A phenylalanine on a helix of the target, a BrnT family toxin, sat nestled among the light-chain loops of an antibody Fv. Beside it ran a polar loop, and nearby strands offered the heavy chain a mix of hydrophobic and polar side chains.

The target sequence: MPVLSLFGLIFEWHDDKFELVHKKRGITLDEVASVFFDSNSLEKEDFGAYSEQRTLIIGMSNQARLLVVVWTQRDETYRIITAFFPTKHQEREYAHARH

The starting Fv: VH: QVQLVQSGAEVKKPGASVKVSCKAFGYTFTDFYIHWVRQAPGQGLEWVGWIDPGDGDTRYAQKFQGRVTMTRDTSISTAYMELSRLRSDDTAVYYCARGAVVPPRQKQSWGQGTMVTVSS VL: DIQMTQSPSSVSASVGDRVTIACQASQYSLGIYNWYQQRPGKAPQLLIYKIKNLYSGVPSRFSGSGSGTDFTLTINSLQPEDFATYYCQQLTPESSTFGGGTKLEIK

A model of the two together, with the target as the first chain:
């Protein structure tokens, strides 16, 4: 299981999934990690998982664009499941929460 | 439990150097940054820099650039901060601290502090 | 780099009072904004992370708010253990900066 240290945070990442996210969407692990440095990010529980609880974060990246990152709790490690661009609804949710 | 244990107090003369150690317990040392923060008597907190113990990468506050060097020895889970060309206004308690503060997963832990006194 | 300007530098208050402490970043940037409490002779302890979230074990009388470059820490109904010094902090991927501190003293 690859464990990556980025910006002082510890991430767990499935290599095949990371390659797919990067190839399909142009989203790097560095950019994903930067979302956790958005104090205005929205976190939501995702109760659909059978084996583990997942968290969805909507936040601004270090490339000045909004991302949706799906991750899960593993002690002090962030397991990144996937990342993608927000829907219009998610963009509005983020904009409203800022104020 | 995560614990950071620092070396003992130091008394130095102006122009000398000091090297403070910070030994980590209770976690994988190479996984988390070690930050160094100092506090002069009666003054506020001042960030000195960080080291990534995994690869030895560092970043220093502009004020300390050229005078501070942060290193580590992964075989004994120990980080070091060396400050050179000491002057009286470097008199402070120097803390090491583990962790970014990105909830909910990373816990912050501070060393007990190391008093460095610079006097003639 | 970013400077964090904290005010007031000291506050005199009584048990039960409400106290508000302000912090201002010199420019807007992506980053985590935190608050710390420091009791005399002790290392700082995290109170509030990401502007408004209480750290584990922190009483609900503490709250944080803010946006842009302006952030506040509020203590509702001061307790004897709350008389300490408080610091704001900006944490970025590259660096960290603390405010100058606010000493909260018993009146």
């Amino acid at each position: 299981m690859p464990v990556l240290s980025l910006f002082g945070l510890i991430f767990e990442w499935h290599d095949d999934k990371f390659e797919l996210v990067h190839k399909k969407r142009g989203i790097t692990l560095d950019e994903v990690a930067s979302v956790f440095f958005d104090s205005n990010s929205l976190e939501k529980e995702d109760f659909g998982a059978y084996s583990e609880q997942r968290t969805l974060i909507i936040g601004m990246s270090n490339q000045a664009r909004l991302l949706v990152v799906v991750w899960t709790q593993r002690d002090e490690t962030y397991r990144i499941i996937t990342a993608f661009f927000p829907t219009k609804h998610q963009e509005r949710e983020y904009a409203h929460a800022r104020h | 439990q995560v614990q950071l244990v620092q070396s003992g107090a130091e008394v130095k003369k102006p122009g000398a150097s000091v090297k403070v150690s910070c030994k980590a317990f209770g976690y994988t040392f190479t996984d988390f940054y070690i930050h160094w923060v100092r506090q002069a008597p009666g003054q506020g907190l001042e960030w000195v820099g960080w080291i990534d113990p995994g690869d030895g990468d560092t970043r220093y506050a502009q004020k300390f650039q050229g005078r501070v060097t942060m290193t580590r020895d992964t075989s004994i889970s120990t980080a070091y901060m060396e400050l050179s060309r000491l002057r009286s206004d470097d008199t402070a308690v120097y803390y090491c601290a583990r962790g970014a503060v990105v909830p909910p997963r990373q816990k912050q832990s501070w060393g007990q502090g190391t008093m460095v006194t610079v006097s003639s | 780099d970013i400077q964090m300007t904290q005010s007031p530098s000291s506050v005199s208050a009584s048990v039960g009072d409400r106290v508000t402490i302000a912090c201002q970043a010199s420019q807007y940037s992506l980053g985590i904004y935190n608050w710390y409490q420091q009791r005399p002779g002790k290392a700082p302890q995290l109170l509030i992370y990401k502007i408004k979230n209480l750290y584990s074990g922190v009483p609900s009388r503490f709250s944080g708010s803010g946006s842009g470059t302006d952030f506040t820490l509020t203590i509702n109904s001061l307790q004897p253990e709350d008389f300490a010094t408080y610091y704001c902090q900006q944490l970025t991927p590259e660096s960290s900066t603390f405010g100058g501190g606010t000493k909260l003293e018993i009146k």

Every structure and binding outcome here was computed, not measured. Numbering runs sequentially along each chain and follows no antibody scheme. Antibody residues carry the label VH or VL, and unlabelled residues belong to the target.

The first design combined VH R105E with VL L30N. The arginine, in CDR-H3, had rested against W71, Q73 and Y78 and hydrogen-bonded to Q73, while the CDR-L1 leucine had touched F37, D38 and N62. The pair was predicted to impair binding, and no reliable bound structure emerged. A negative charge near acidic target residues could have been responsible, as could thinner hydrophobic cover for F37.

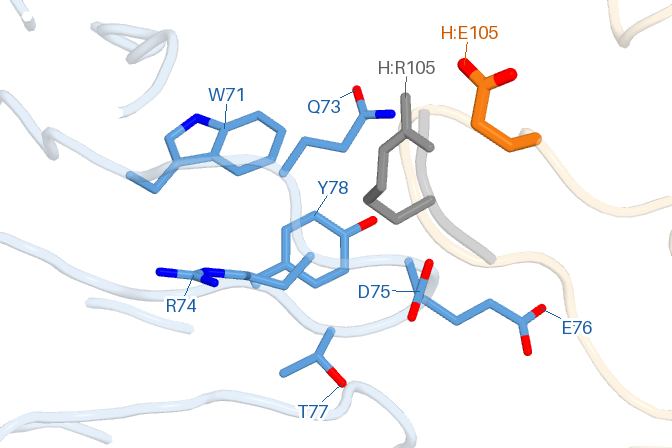
VH R105E is overlaid on the earlier pose near W71, Q73 and Y78, with the old side chain gray, the new one orange and target residues blue. The close-ups each come from a single predicted structure, whose polar contacts are dashed; the description keeps to bonds found in a majority of the models.

Next came VH R98Y and VL Y33N, at positions that had supplied a salt bridge to E76 and a backbone hydrogen bond with S39, respectively. Predicted binding was reduced, and the antibody's placement was uncertain. Tyrosine cannot form that salt bridge, a plausible cost, though losing the light-chain ring may also have mattered.

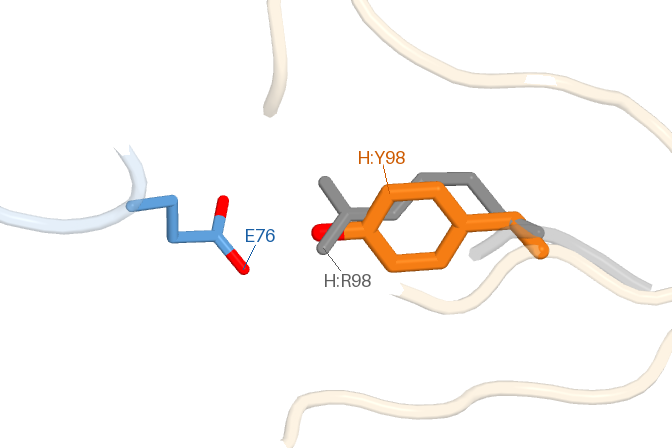
VH R98Y is superimposed on the earlier pose beside E76.

VH Q106V and VL I51S shortened a glutamine that had lain against L9 and Y78 and an isoleucine that had touched S39. This design was expected to be a weaker binder than the start. Its contacts could not be assigned with confidence, but the smaller side chains may have fallen short of their partners.

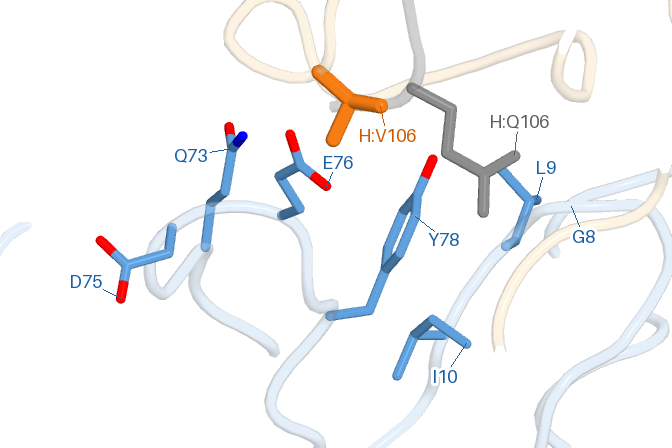
VH Q106V appears with L9, E76 and Y78.

The fourth design paired VH R105S, at the arginine facing W71, Q73 and Y78, with VL I32P, at an isoleucine against F37. Predicted binding fell sharply, leaving no dependable pose. Serine lacks arginine's reach, and proline may have distorted CDR-L1 where its backbone met the target.

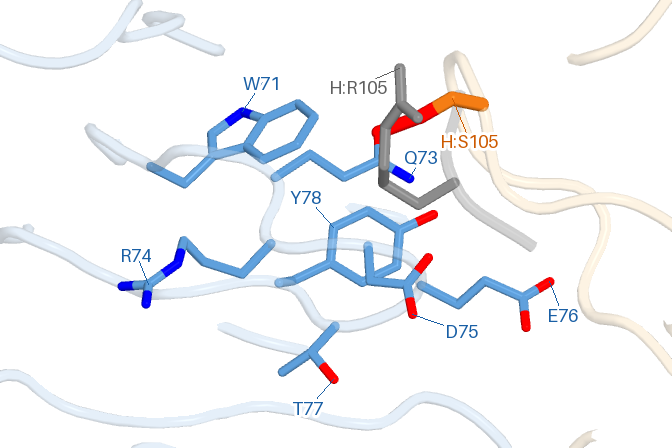
VH R105S is shown near W71, Q73 and Y78.

VL I32N changed the same F37 contact, this time alongside VL T92W, whose threonine had only grazed that ring. Together they were predicted to impair binding severely. No convincing complex formed, perhaps because a polar amide suited F37 poorly or because tryptophan crowded it.

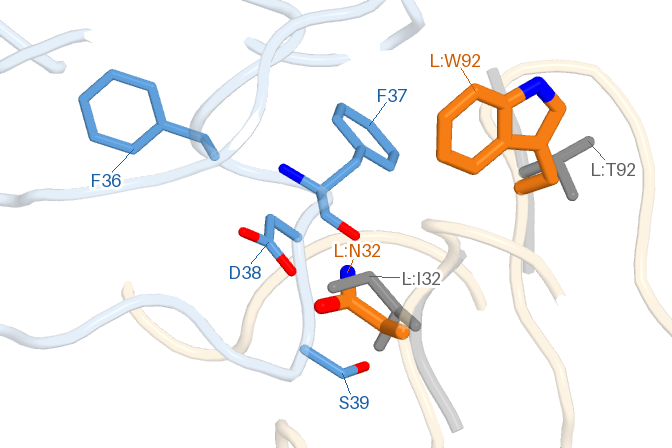
VL I32N and VL T92W are drawn with F36, F37, D38 and S39.

Still working from the start, the sixth design made the replacements VH K107R and VL I32L. The lysine had formed a backbone hydrogen bond with E76, and the isoleucine had leaned on F37. Predicted binding improved, making this the running best. VL L32 stayed against F37, while VH R107 kept the hydrogen bond and added a salt bridge to E76, although VH R105 lost its bond to Q73. Either the added charge pair or a better-fitting leucine could explain the gain.

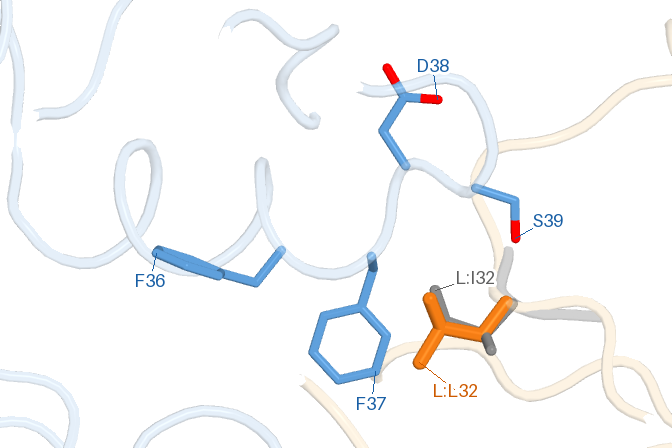
VL I32L is shown beside F37 and its neighbours.

VL L32W and VL Y33H then altered the leucine on F37 and the adjacent tyrosine, which had a backbone hydrogen bond with S39. The result was expected to be a much weaker binder than the running best, and it had no trustworthy pose. Tryptophan may have been too large for the space, though histidine could share the blame.

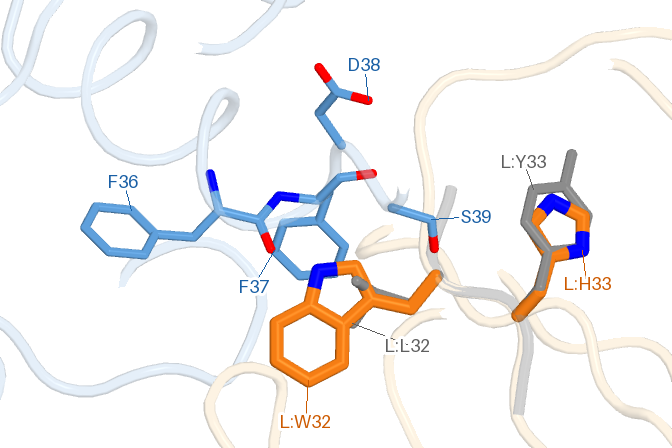
VL L32W and VL Y33H are overlaid on the earlier pose near F37 and S39.

The eighth design carried VH Q106W and VL K50T. In the running best, the glutamine touched E76 and Y78 and bonded to the E76 backbone. The lysine lay against S39, hydrogen-bonded to S41 and formed a salt bridge with E43. Predicted binding was greatly reduced, with the binding geometry unresolved. A short, neutral threonine probably could not sustain the lysine's network, and tryptophan may have clashed.

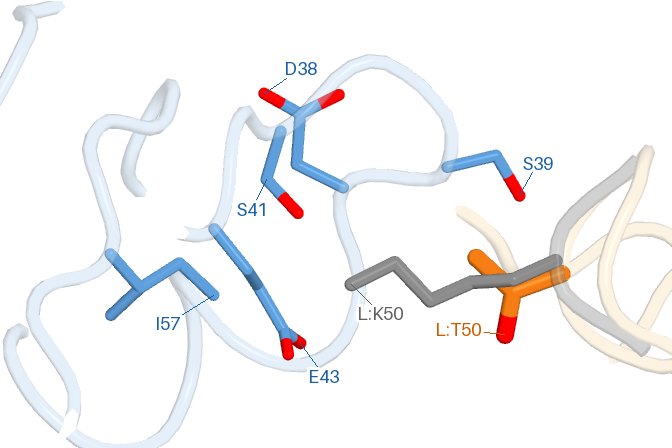
VL K50T is placed on the earlier pose with S39, S41 and E43.

Within CDR-H3, VH P103I replaced a proline resting on Y78, and VH R107Y replaced the arginine paired with E76. These replacements were predicted to impair binding substantially. No clear pose was available to inspect, but a reshaped loop and the missing positive charge were both plausible causes.

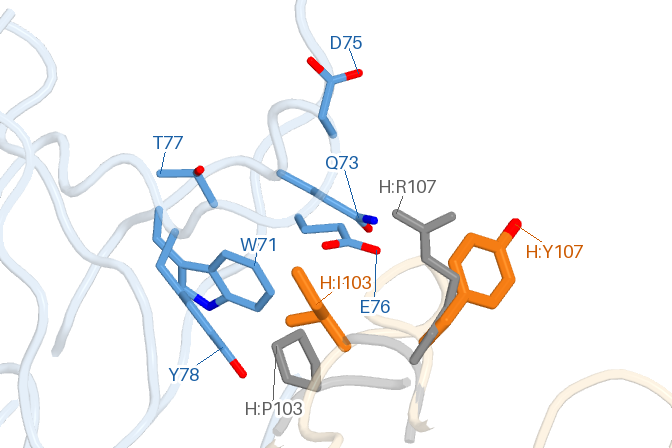
VH P103I and VH R107Y appear with Q73, E76 and Y78.

VH D31Y changed a CDR-H1 aspartate touching I10. It came with VH V102T, whose valine had contacted L9 and F36 and made a backbone hydrogen bond with Y78. This design was expected to be a stronger binder and became the running best. VH Y31 reached both I10 and T77, and VH T102 lay against Y78 and hydrogen-bonded to it. Nearby, VH V101 gained contact with F37, and VH R105 gained a backbone hydrogen bond with Q73. The ring may have covered the strands more fully, while threonine offered a hydroxyl on a valine-like shape.

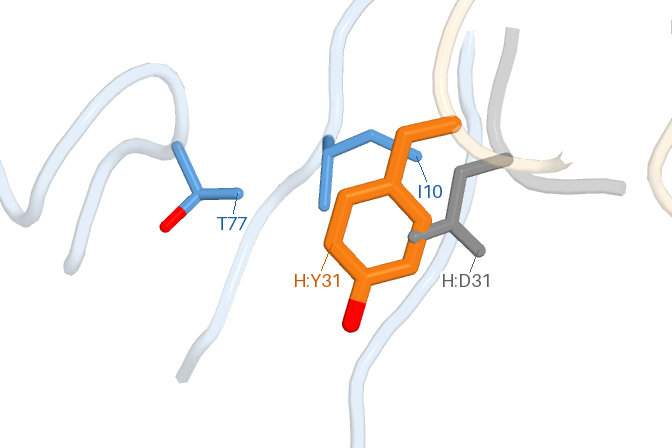
VH D31Y is shown with I10 and T77.

The next design introduced VH V101T, at a valine against L9 and F37, and VL I51N, at the isoleucine on S39. Predicted binding dropped steeply. VH T101 held no consistent contact, and VL N51 merely brushed S39 and N40. The contacts of VH Y31 with T77 and VH T102 with the Y78 surface also went, as did the VH R105 bond to Q73. Adding polarity where hydrophobic side chains had sat seemed to loosen the wider interface.

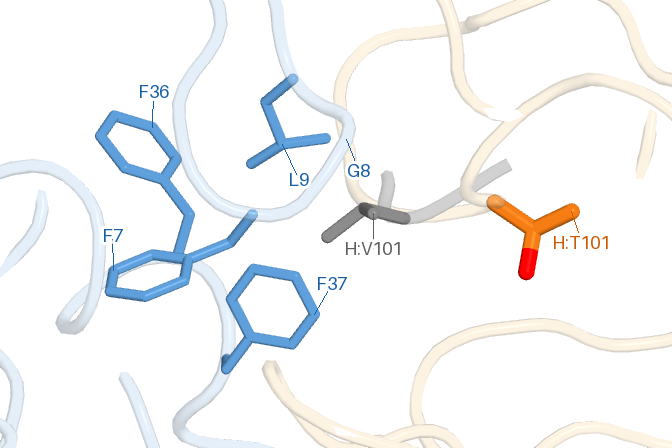
VH V101T is drawn near L9, F36 and F37.

In the twelfth design, VH D52I changed a CDR-H2 aspartate that just skimmed S5, and VL L32R changed the leucine on F37. This variant was expected to be a far weaker binder, and its position on the target could not be pinned down. A long, charged arginine was probably a poor match for the phenylalanine ring, though the heavy-chain replacement may have contributed.

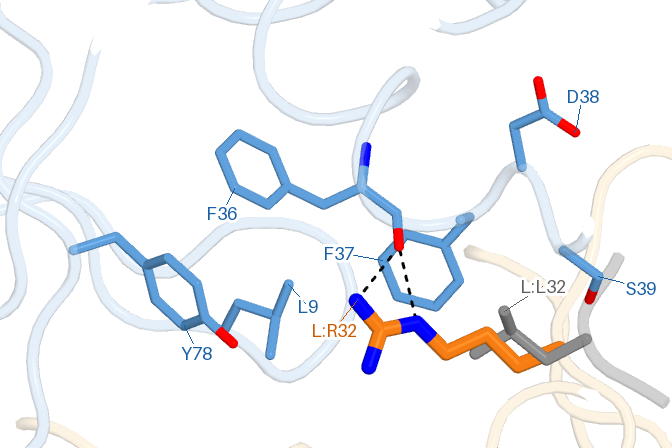
VL L32R is shown with F36, F37, D38 and S39.

VL L30M replaced a leucine that by then touched S34, F37, D38 and N62, while VL K52V replaced a lysine with no lasting target contact. The combination was predicted to impair binding. Methionine met D38 and M60 but gave up the other partners, and valine remained out of contact. Losing the branched leucine's fit against F37 was the likelier cause.

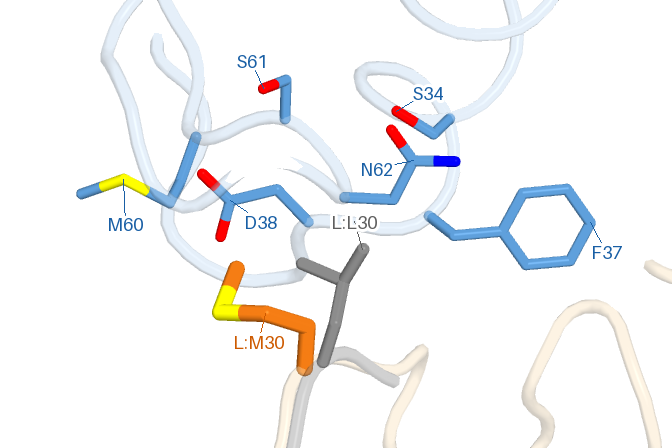
VL L30M appears among S34, F37, D38, M60 and N62.

VH Y31D returned aspartate to the position covering I10 and T77. Its companion, VH R105N, replaced an arginine that touched W71 and Q73, with a backbone hydrogen bond to Q73 and a salt bridge to E43. Predicted binding was reduced. VH D31 reached only I10, and VH N105 settled against Q73, E76 and Y78, hydrogen-bonding to Y78 while VH Q106 lost contact with it. The new interactions apparently did not make up for the lost ring and charge.

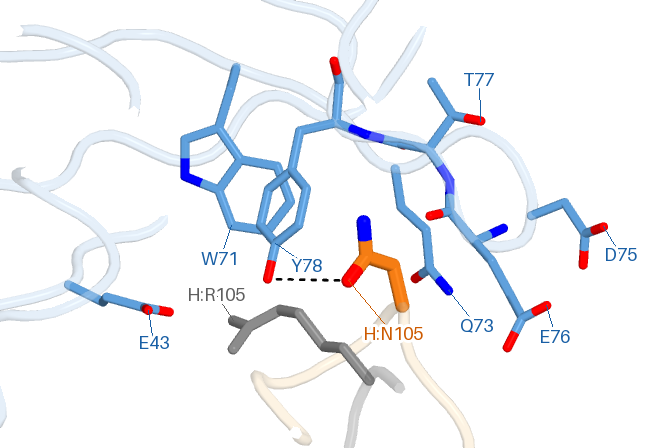
VH R105N is drawn with E43, Q73, E76 and Y78.

VH R107K put lysine back in place of the arginine bonded to E76, and VL I51F changed the CDR-L2 isoleucine on S39. Predicted binding was improved, and both replacements entered the running best. VL F51 spanned S39 and N40, VL Y28 and the backbone of VL S67 gained hydrogen bonds to N40, and VL L30 reached M60. Meanwhile, VH K107 made no persistent contact, VH V101 left L9 and F37, and VH R105 lost its salt bridge to E43. A closer light-chain fit around N40 may have outweighed those losses.

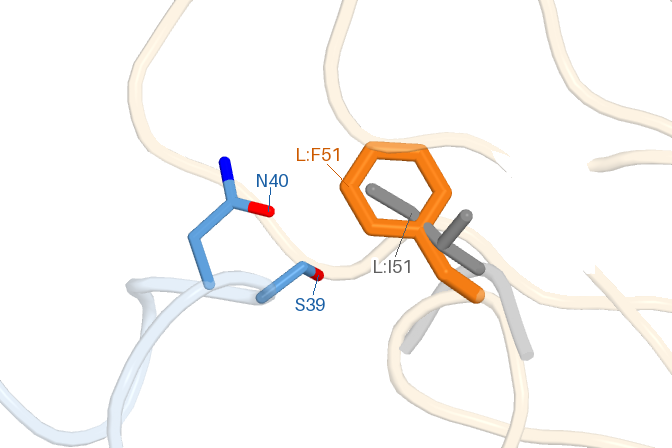
VL I51F appears beside S39 and N40.

VH P103S came alone, at a proline then resting on W71 and Y78. It was predicted to improve binding and was kept. Serine stayed against Y78 and added a hydrogen bond to Q73. VH T102 also gained contact with L9 and VH R105 with D75, while VH Q106 lost its bond to the E76 backbone. A small side chain with a hydroxyl probably suited this spot better than proline or the bulkier isoleucine tried earlier.

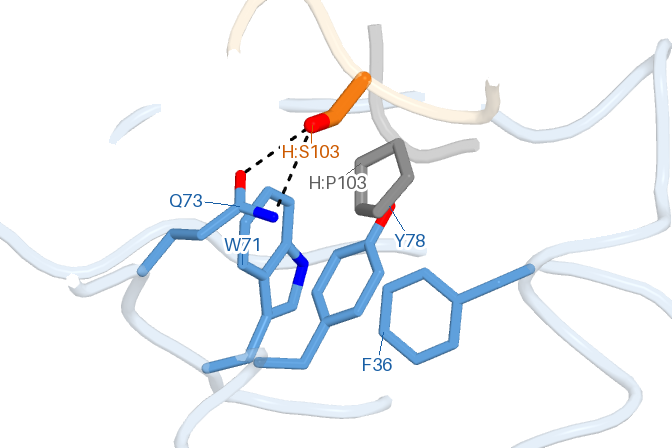
VH P103S is shown with W71, Q73 and Y78.

That design was the best overall and was expected to be a much stronger binder than the start. It carried VH D31Y, VH V102T, VH P103S, VL I32L and VL I51F, with VH K107 back to its original identity.

The final Fv: VH: QVQLVQSGAEVKKPGASVKVSCKAFGYTFTYFYIHWVRQAPGQGLEWVGWIDPGDGDTRYAQKFQGRVTMTRDTSISTAYMELSRLRSDDTAVYYCARGAVTSPRQKQSWGQGTMVTVSS VL: DIQMTQSPSSVSASVGDRVTIACQASQYSLGLYNWYQQRPGKAPQLLIYKFKNLYSGVPSRFSGSGSGTDFTLTINSLQPEDFATYYCQQLTPESSTFGGGTKLEIK

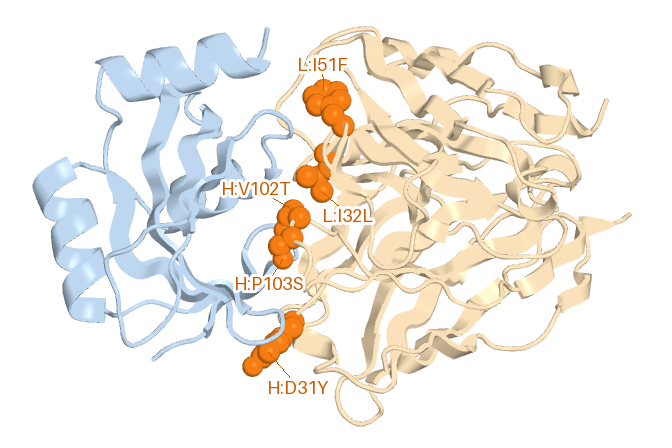
The whole final complex is shown with the target pale blue, the antibody pale orange and the side chains that differ from the start as orange spheres.

Against this target, the predictions favored moderately sized hydrophobic side chains around F37, especially VL L30 and VL L32. Along the adjoining polar loop, they favored backbone hydrogen bonds at VL G31 and VL Y33, an aromatic ring at VL F51 over S39 and N40, and a positive charge at VL K50 reaching E43. On the heavy chain, the preferred design laid aromatic VH Y31 on I10, paired VH R98 with E76, kept the long VH R105, and offered small hydroxyl side chains at VH T102 and VH S103 to Y78 and Q73.

Predicted binding suffered in designs that put proline, a polar or charged residue, or tryptophan at VL position 32, made VL position 51 small and polar, or removed the positive charges facing E43 and E76. Only VH P103S was tested alone, so the other preferences remained inferences from paired replacements and modelled contacts.